The target was a DUF2693 domain-containing protein from Porphyromonas.

Its sequence: MSKTNRIRLSEVMSKAWYLFRTYGTTFSNALKRAWAWFKLRTQMQAGVVEFWFTKSDGTQRQAFGTLRSDLIGEVKGGERKHYEHLQTYWDTEKQDFRCFKLINLAI

The starting minibinder: MKIDDKLIEKIKKLYENKDYAELLKIFFEEFSMEEIIEIYDYGDKKYGSSSDEQAKFMKDFKDMYDKAAEEGIYDLN

Backbone model:
């Protein structure tokens, strides 16, 4: 419990600070989005998760994604960069890696 | 837990007195993430969402957190 809570708080607060600074939102909104992201990432590490995010054109996209290594298919190309504003996931329908902006995750 | 003016004033006084160890302890050990979000939402509504005070508080909180993680008090691992 306390160790898990410390891990949650530390990572969530760090991400919330990033979103707060980057997008000029209220800190409470940044924290809500960071928490939603943390929960989604944790769930994707355990299996395939259905979630939604807003695309650049303003429309919502439904996705089925995972980060569990045994569910990830053939990896194309080389090493991928990790960007602080993006979450990369294996899209089980598209059978390829996709990403979304953390600020655009539907909550 | 009850999110109210009394709790917010307690948190504010801990911050003003630079009692960062106690502040981190209650956030890390006594509140769920949902409660922490409610605390910040309540504070945003009471004190305004973009105030210089809020920005300073959030920077100081991040610095407190980074220091505690460095010292191993609230390790990420």

Every structure and binding outcome here was predicted by computation, and none has been measured.

The first candidate carried two swaps, E34D/D75F. The binder's E34, in helix 3, had hydrogen-bonded to the target's W35 and lain against it, while D75, in helix 4, had only grazed the target's R6. Predicted binding was worse than that of the starting design, which stayed the incumbent, our best so far. No reliable pose emerged. Aspartate is one carbon shorter than glutamate and may have fallen short of W35, but this pair alone could not assign blame.

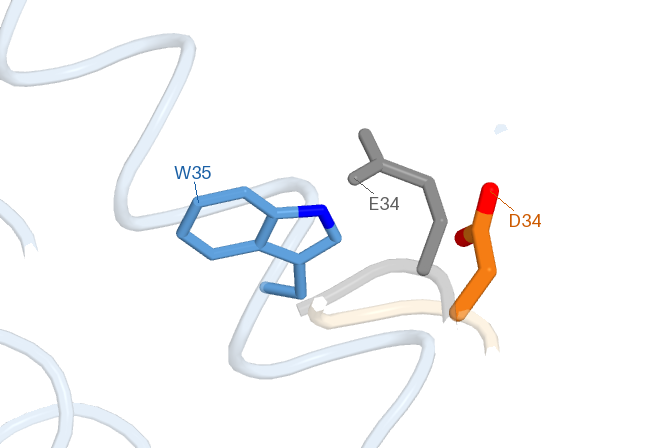
E34D is shown beside the target's W35, with the old side chain in gray, the new one in orange and the target residue in blue. These views use one predicted model apiece and draw its polar contacts as dashes; the text counts only contacts that most of the models share.

Next came D75F by itself, at that glancing contact with the target's R6. The variant was modelled as no gain, no loss, and was set aside. Phenylalanine grazed R6 just as aspartate had, which pointed to E34D as the likely trouble in the earlier pair.

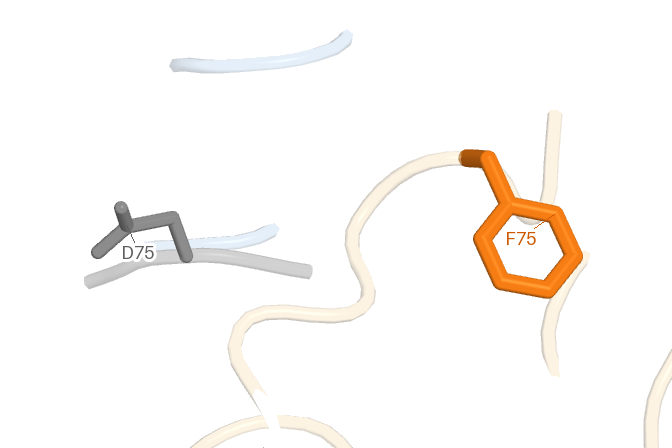
D75F is shown with the old binder laid onto the new pose and no target residue near enough to draw.

F27W enlarged a ring in the binder's helix 2 that had brushed the target's L9. Taken alone, it was expected to bind about as tightly as the incumbent. The tryptophan brushed the target's M13 instead, apparently trading one marginal contact for another.

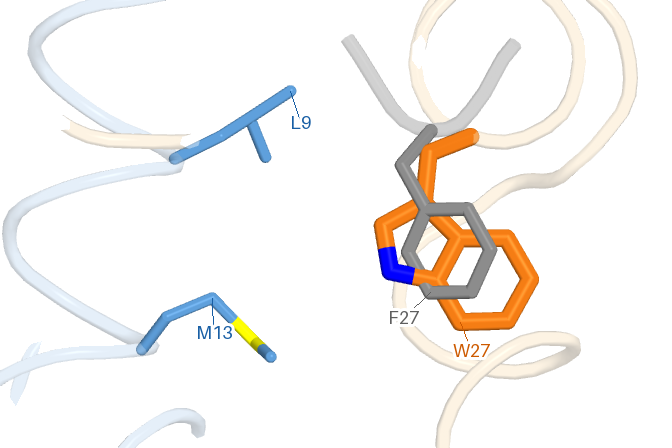
F27W is shown with the target's L9 and M13.

Next door, F28L replaced a ring that had rested on the target's R6 and L9. The prediction put this binder likely on par with the incumbent. Leucine kept both contacts, so an aromatic ring seemed unnecessary there.

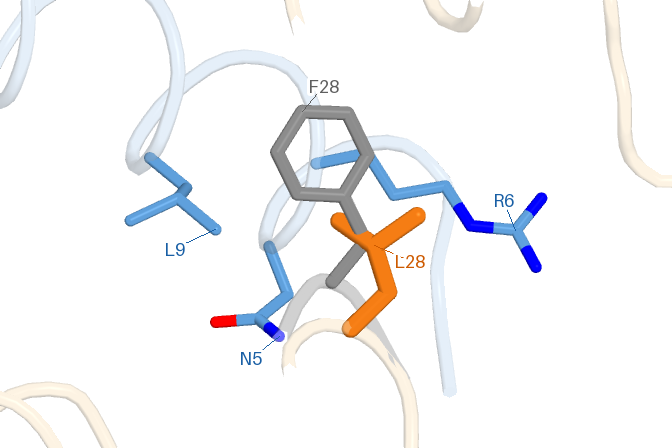
F28L is shown with the target's N5, R6 and L9.

D44L, in helix 3, changed an aspartate that had hydrogen-bonded to both the backbone and the side chain of the target's S28. When binding was computed, the swap hurt. The binder could no longer be placed with confidence, plausibly because a leucine side chain cannot accept hydrogen bonds.

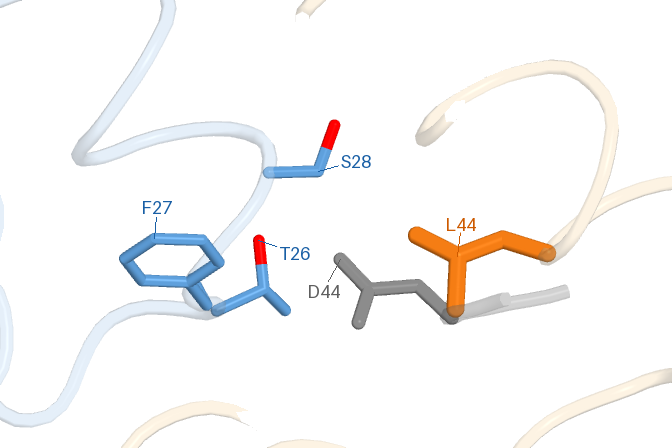
D44L is shown with the target's T26, F27 and S28.

In helix 4, K62F replaced a lysine that had lain against the target's W17. Predicted binding afterward was on par with the incumbent's. The phenylalanine settled on the target's M13 and the pose shifted, separating the binder's Y40 from M13 and its M58 from the target's F27. The new packing may simply have offset those losses.

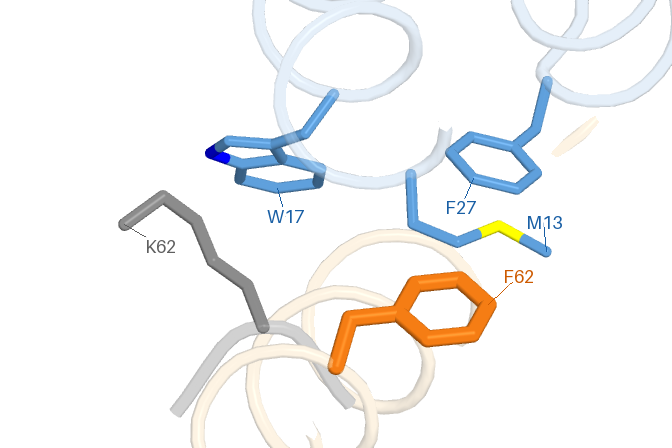
K62F is shown with the target's M13, W17 and F27.

D44G removed the side chain that had bonded to the target's S28 altogether. This variant was one to drop, predicted to bind worse, and it gave no trustworthy pose. Glycine can weaken a helix, but since leucine had also fared poorly, the missing hydrogen bonds were the simpler explanation.

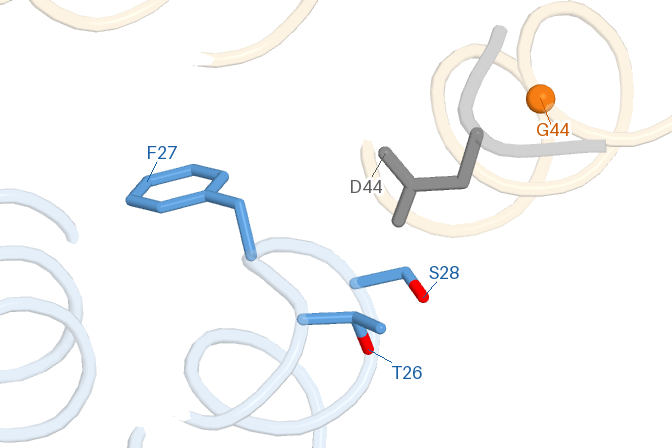
D44G is shown with the target's T26, F27 and S28.

I37L moved a methyl branch on a helix 3 residue nestled among the target's L31, K32 and W35. On its own, the modelling suggested, this variant might well bind less tightly than the incumbent. Its pose was uncertain. The two side chains are equal in size and similarly hydrophobic, so this site probably selected for shape.

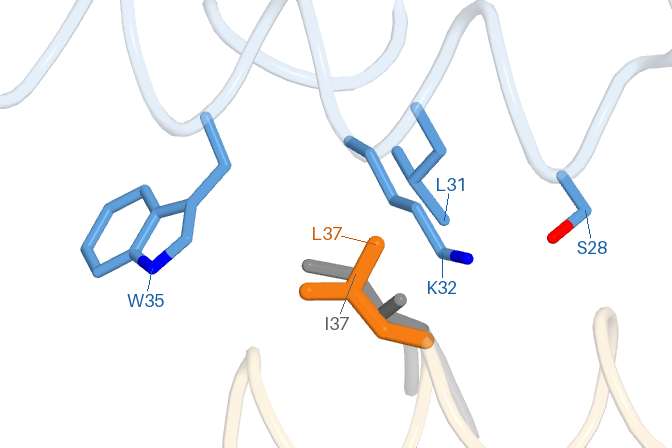
I37L is shown among the target's S28, L31, K32 and W35.

F28E/Y65M altered two helices at once. The binder's F28 had rested on the target's R6 and L9, and its Y65, in helix 4, on the target's S10. The computed verdict was a likely tighter binder, and it became the incumbent. E28 still lay against R6, now with a salt bridge, and its backbone hydrogen-bonded to the target's N5. M65 reached both L9 and S10. Charge pairing could have helped, as could a flexible nonpolar chain taking over L9, but this candidate could not separate them.

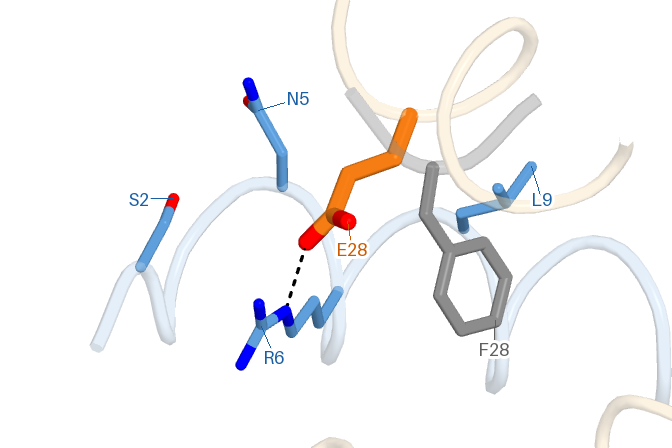
F28E is shown with the target's S2, N5, R6 and L9.

On that background, Y42R changed a helix 3 residue with no lasting target contact. Evaluated computationally, the swap helped binding and was carried forward. The arginine made no lasting contact either, although the binder's M65 gained packing against the target's M13. Any benefit was presumably indirect.

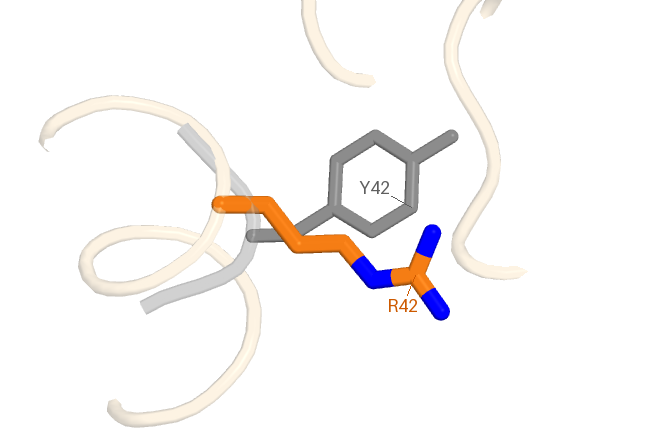
Y42R is shown with no target residue near enough to draw.

Q54N shortened a helix 4 side chain that had not consistently reached the target. Modelled binding matched that of the incumbent, which stayed. The asparagine met the target's F27 while the binder's M65 let go of the target's M13, perhaps an even exchange.

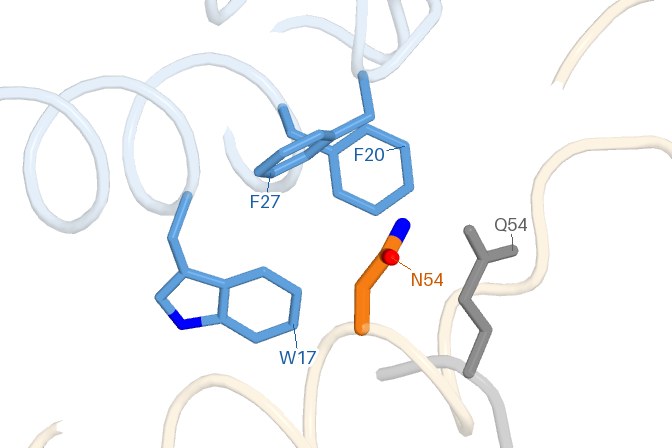
Q54N is shown with the target's W17, F20 and F27, the old binder laid onto the new pose.

F57A took a large ring out of helix 4, again at a position without a stable target contact. The variant was a keeper, predicted to bind better, and took over as incumbent. The alanine also stayed clear of the target, but the binder's A69 now met the target's R6. Removing bulk may have let the helix settle differently, though the contacts did not establish that.

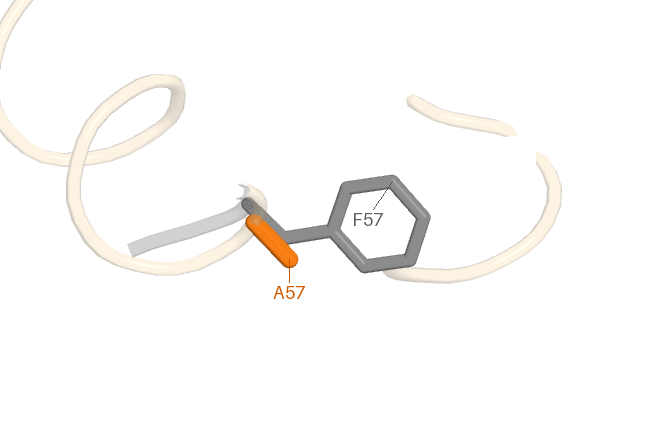
F57A is shown with no target residue within drawing distance.

F27Q/K62N introduced two amides. The binder's F27 had brushed the target's L9, and K62 by now lay against the target's S14 and W17. Taken together, the swaps might well loosen binding, according to the prediction, and neither was kept. Q27 skimmed the target's L9 and M13, N62 touched S14 and hydrogen-bonded to its backbone but left W17, and the binder's E28 gained a hydrogen bond to the backbone of the target's R6. The new polar bonds perhaps failed to repay lost nonpolar packing, but either swap could have been responsible.

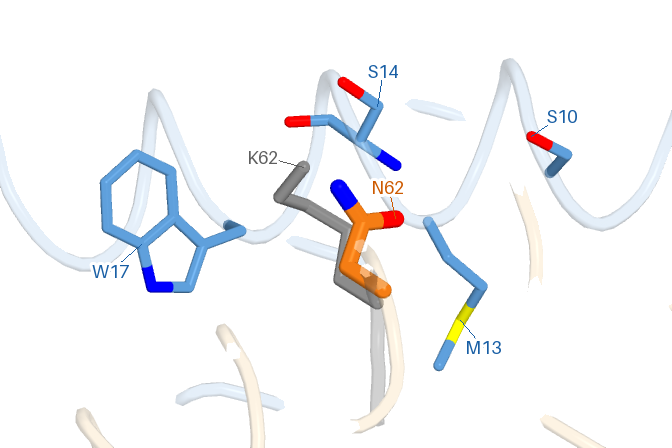
K62N is shown with the target's S10, M13, S14 and W17.

K59I/D75I placed two isoleucines in helix 4, where K59 had leaned on the target's W17 and D75 had grazed the target's K3. This binder came out of the calculation likely looser than the incumbent. I59 only skimmed the target's R21, I75 held no contact, and the binder's A55 lost the target's F20. Leaving those aromatic rings was one plausible cost, and putting beta-branched residues in a helix was another.

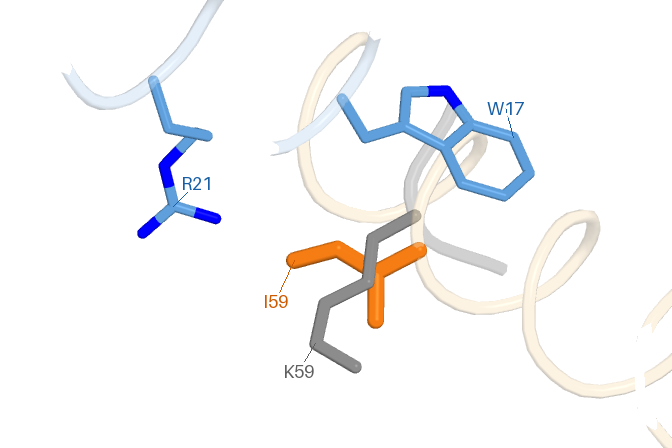
K59I is shown with the target's W17 and R21.

S50T added a methyl group in the loop between helices 3 and 4, where serine had lightly touched the target's F20 and T25. Binding was modelled, the swap helped, and it joined the incumbent. Threonine sat against F20, and elsewhere the binder's A68 gained the target's R6 while its F61 lost the target's M13. The methyl probably gave the F20 ring more nonpolar surface to rest on.

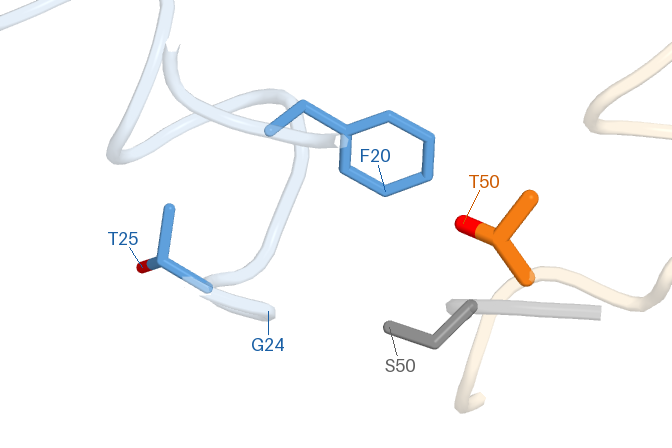
S50T is shown with the target's F20, G24 and T25.

K59E reversed the charge of the binder residue leaning on the target's W17. Predicted binding was level with the incumbent's, so lysine stayed. Glutamate kept the W17 contact, suggesting that the side chain's carbon stem mattered more than its charge.

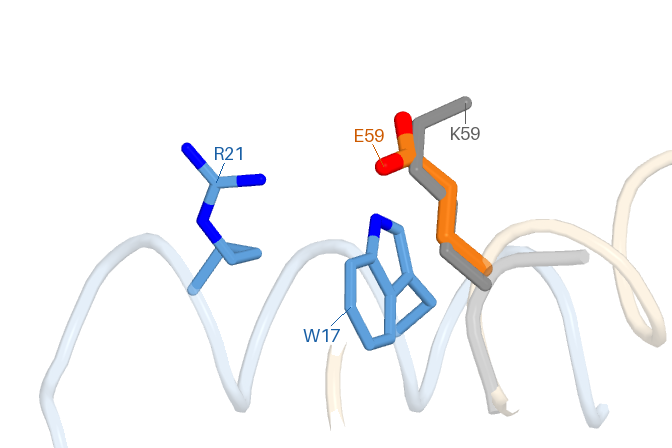
K59E is shown with the target's W17 and R21.

E28A trimmed the glutamate that had packed and formed a salt bridge with the target's R6, its backbone bonded to the target's N5. The variant brought no predicted gain or loss and was not adopted. Alanine kept only the R6 packing. The binder's F61 and Y74 picked up the target's M13 and K3, while its A68 and A69 lost the target's R6 and I7. The salt bridge therefore looked dispensable, or at least replaceable.

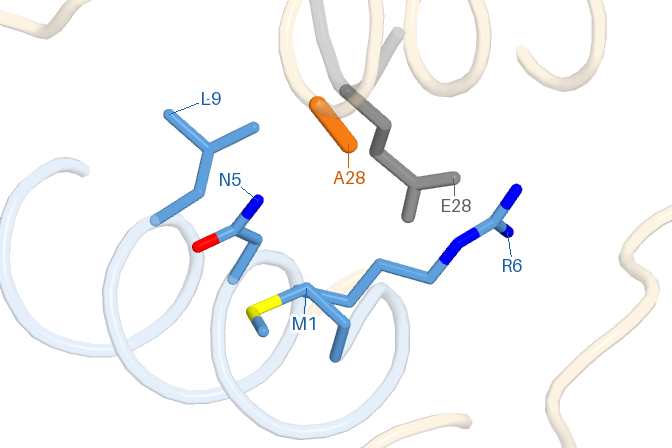
E28A is shown with the target's M1, N5, R6 and L9.

Y40F removed the hydroxyl from a helix 3 tyrosine seated among the target's M13, F27, S28 and L31. Taken alone, this variant was expected to bind far less tightly than the incumbent. Yet phenylalanine kept all those neighbors, while the binder's F61 regained M13 and its A68 lost the target's R6. The contacts did not explain so large a fall, and the hydroxyl apparently mattered in some way they missed.

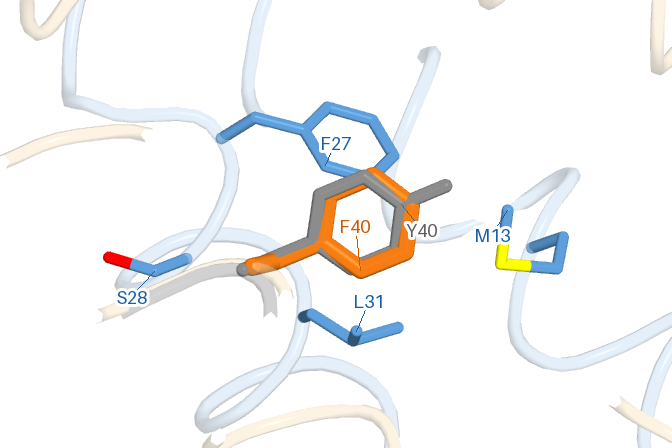
Y40F is shown among the target's M13, F27, S28 and L31.

F27I/A69F changed the binder ring that had brushed the target's L9, along with a helix 4 alanine that had sat against the target's I7. The computed result was a binder likely far looser than the incumbent. I27 still brushed L9, but F69 found no stable contact and the pose moved. The binder's Y40, T50 and D66 lost contacts with the target's M13, F20 and S10 respectively, although its S49 gained the target's T26 and its F61 gained L9 and M13. A bulky ring may not have fitted where alanine had, though neither swap was tested alone.

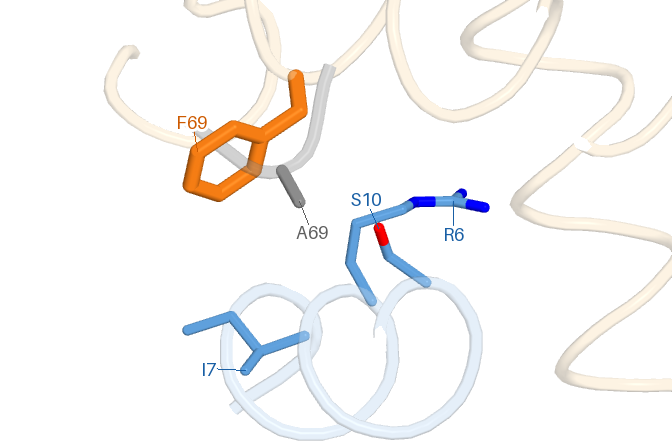
A69F is shown with the target's R6, I7 and S10.

The best design overall thus carried F28E/Y42R/S50T/F57A/Y65M. It was predicted to bind far better than the start, with a confidently modelled interface.

Its sequence: MKIDDKLIEKIKKLYENKDYAELLKIFEEEFSMEEIIEIYDRGDKKYGSTSDEQAKAMKDFKDMMDKAAEEGIYDLN

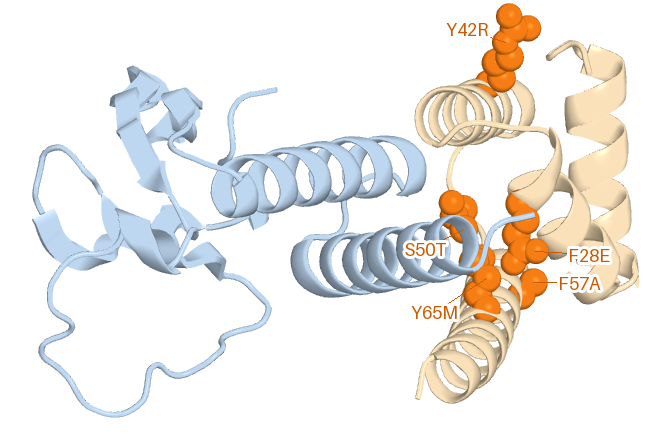
The whole final complex is shown with the target in pale blue, the binder in pale orange and the side chains that differ from the start as orange spheres.

So what did this target want? In the binder's helix 3, the predictions favored aspartate at 44 to hydrogen-bond with the target's S28, tyrosine at 40 among the target's M13, F27 and L31, isoleucine at 37 against L31 and W35 of the target, and probably glutamate at 34 to reach W35. The binder's M33, never varied, added nonpolar packing alongside.

In the loop, they favored threonine at 50 against the target's F20. Along helix 4, the binder's A55, M58, K59 and K62 covered the target's W17, with either charge tolerated at 59. Its M65 spanned the target's L9, S10 and M13, its D66 hydrogen-bonded to the target's S10 and S14, and alanines at 68 and 69 fitted against the target's R6 and I7. Position 28 accepted varied side chains that kept touching R6, and away from the interface arginine at 42 and alanine at 57 were preferred to the original rings.

The predictions argued against giving up polar groups at 40 and 44 or reshaping 37, and more tentatively against shortening 34, adding bulk at 69 or withdrawing from the target's W17 without new nonpolar packing in return.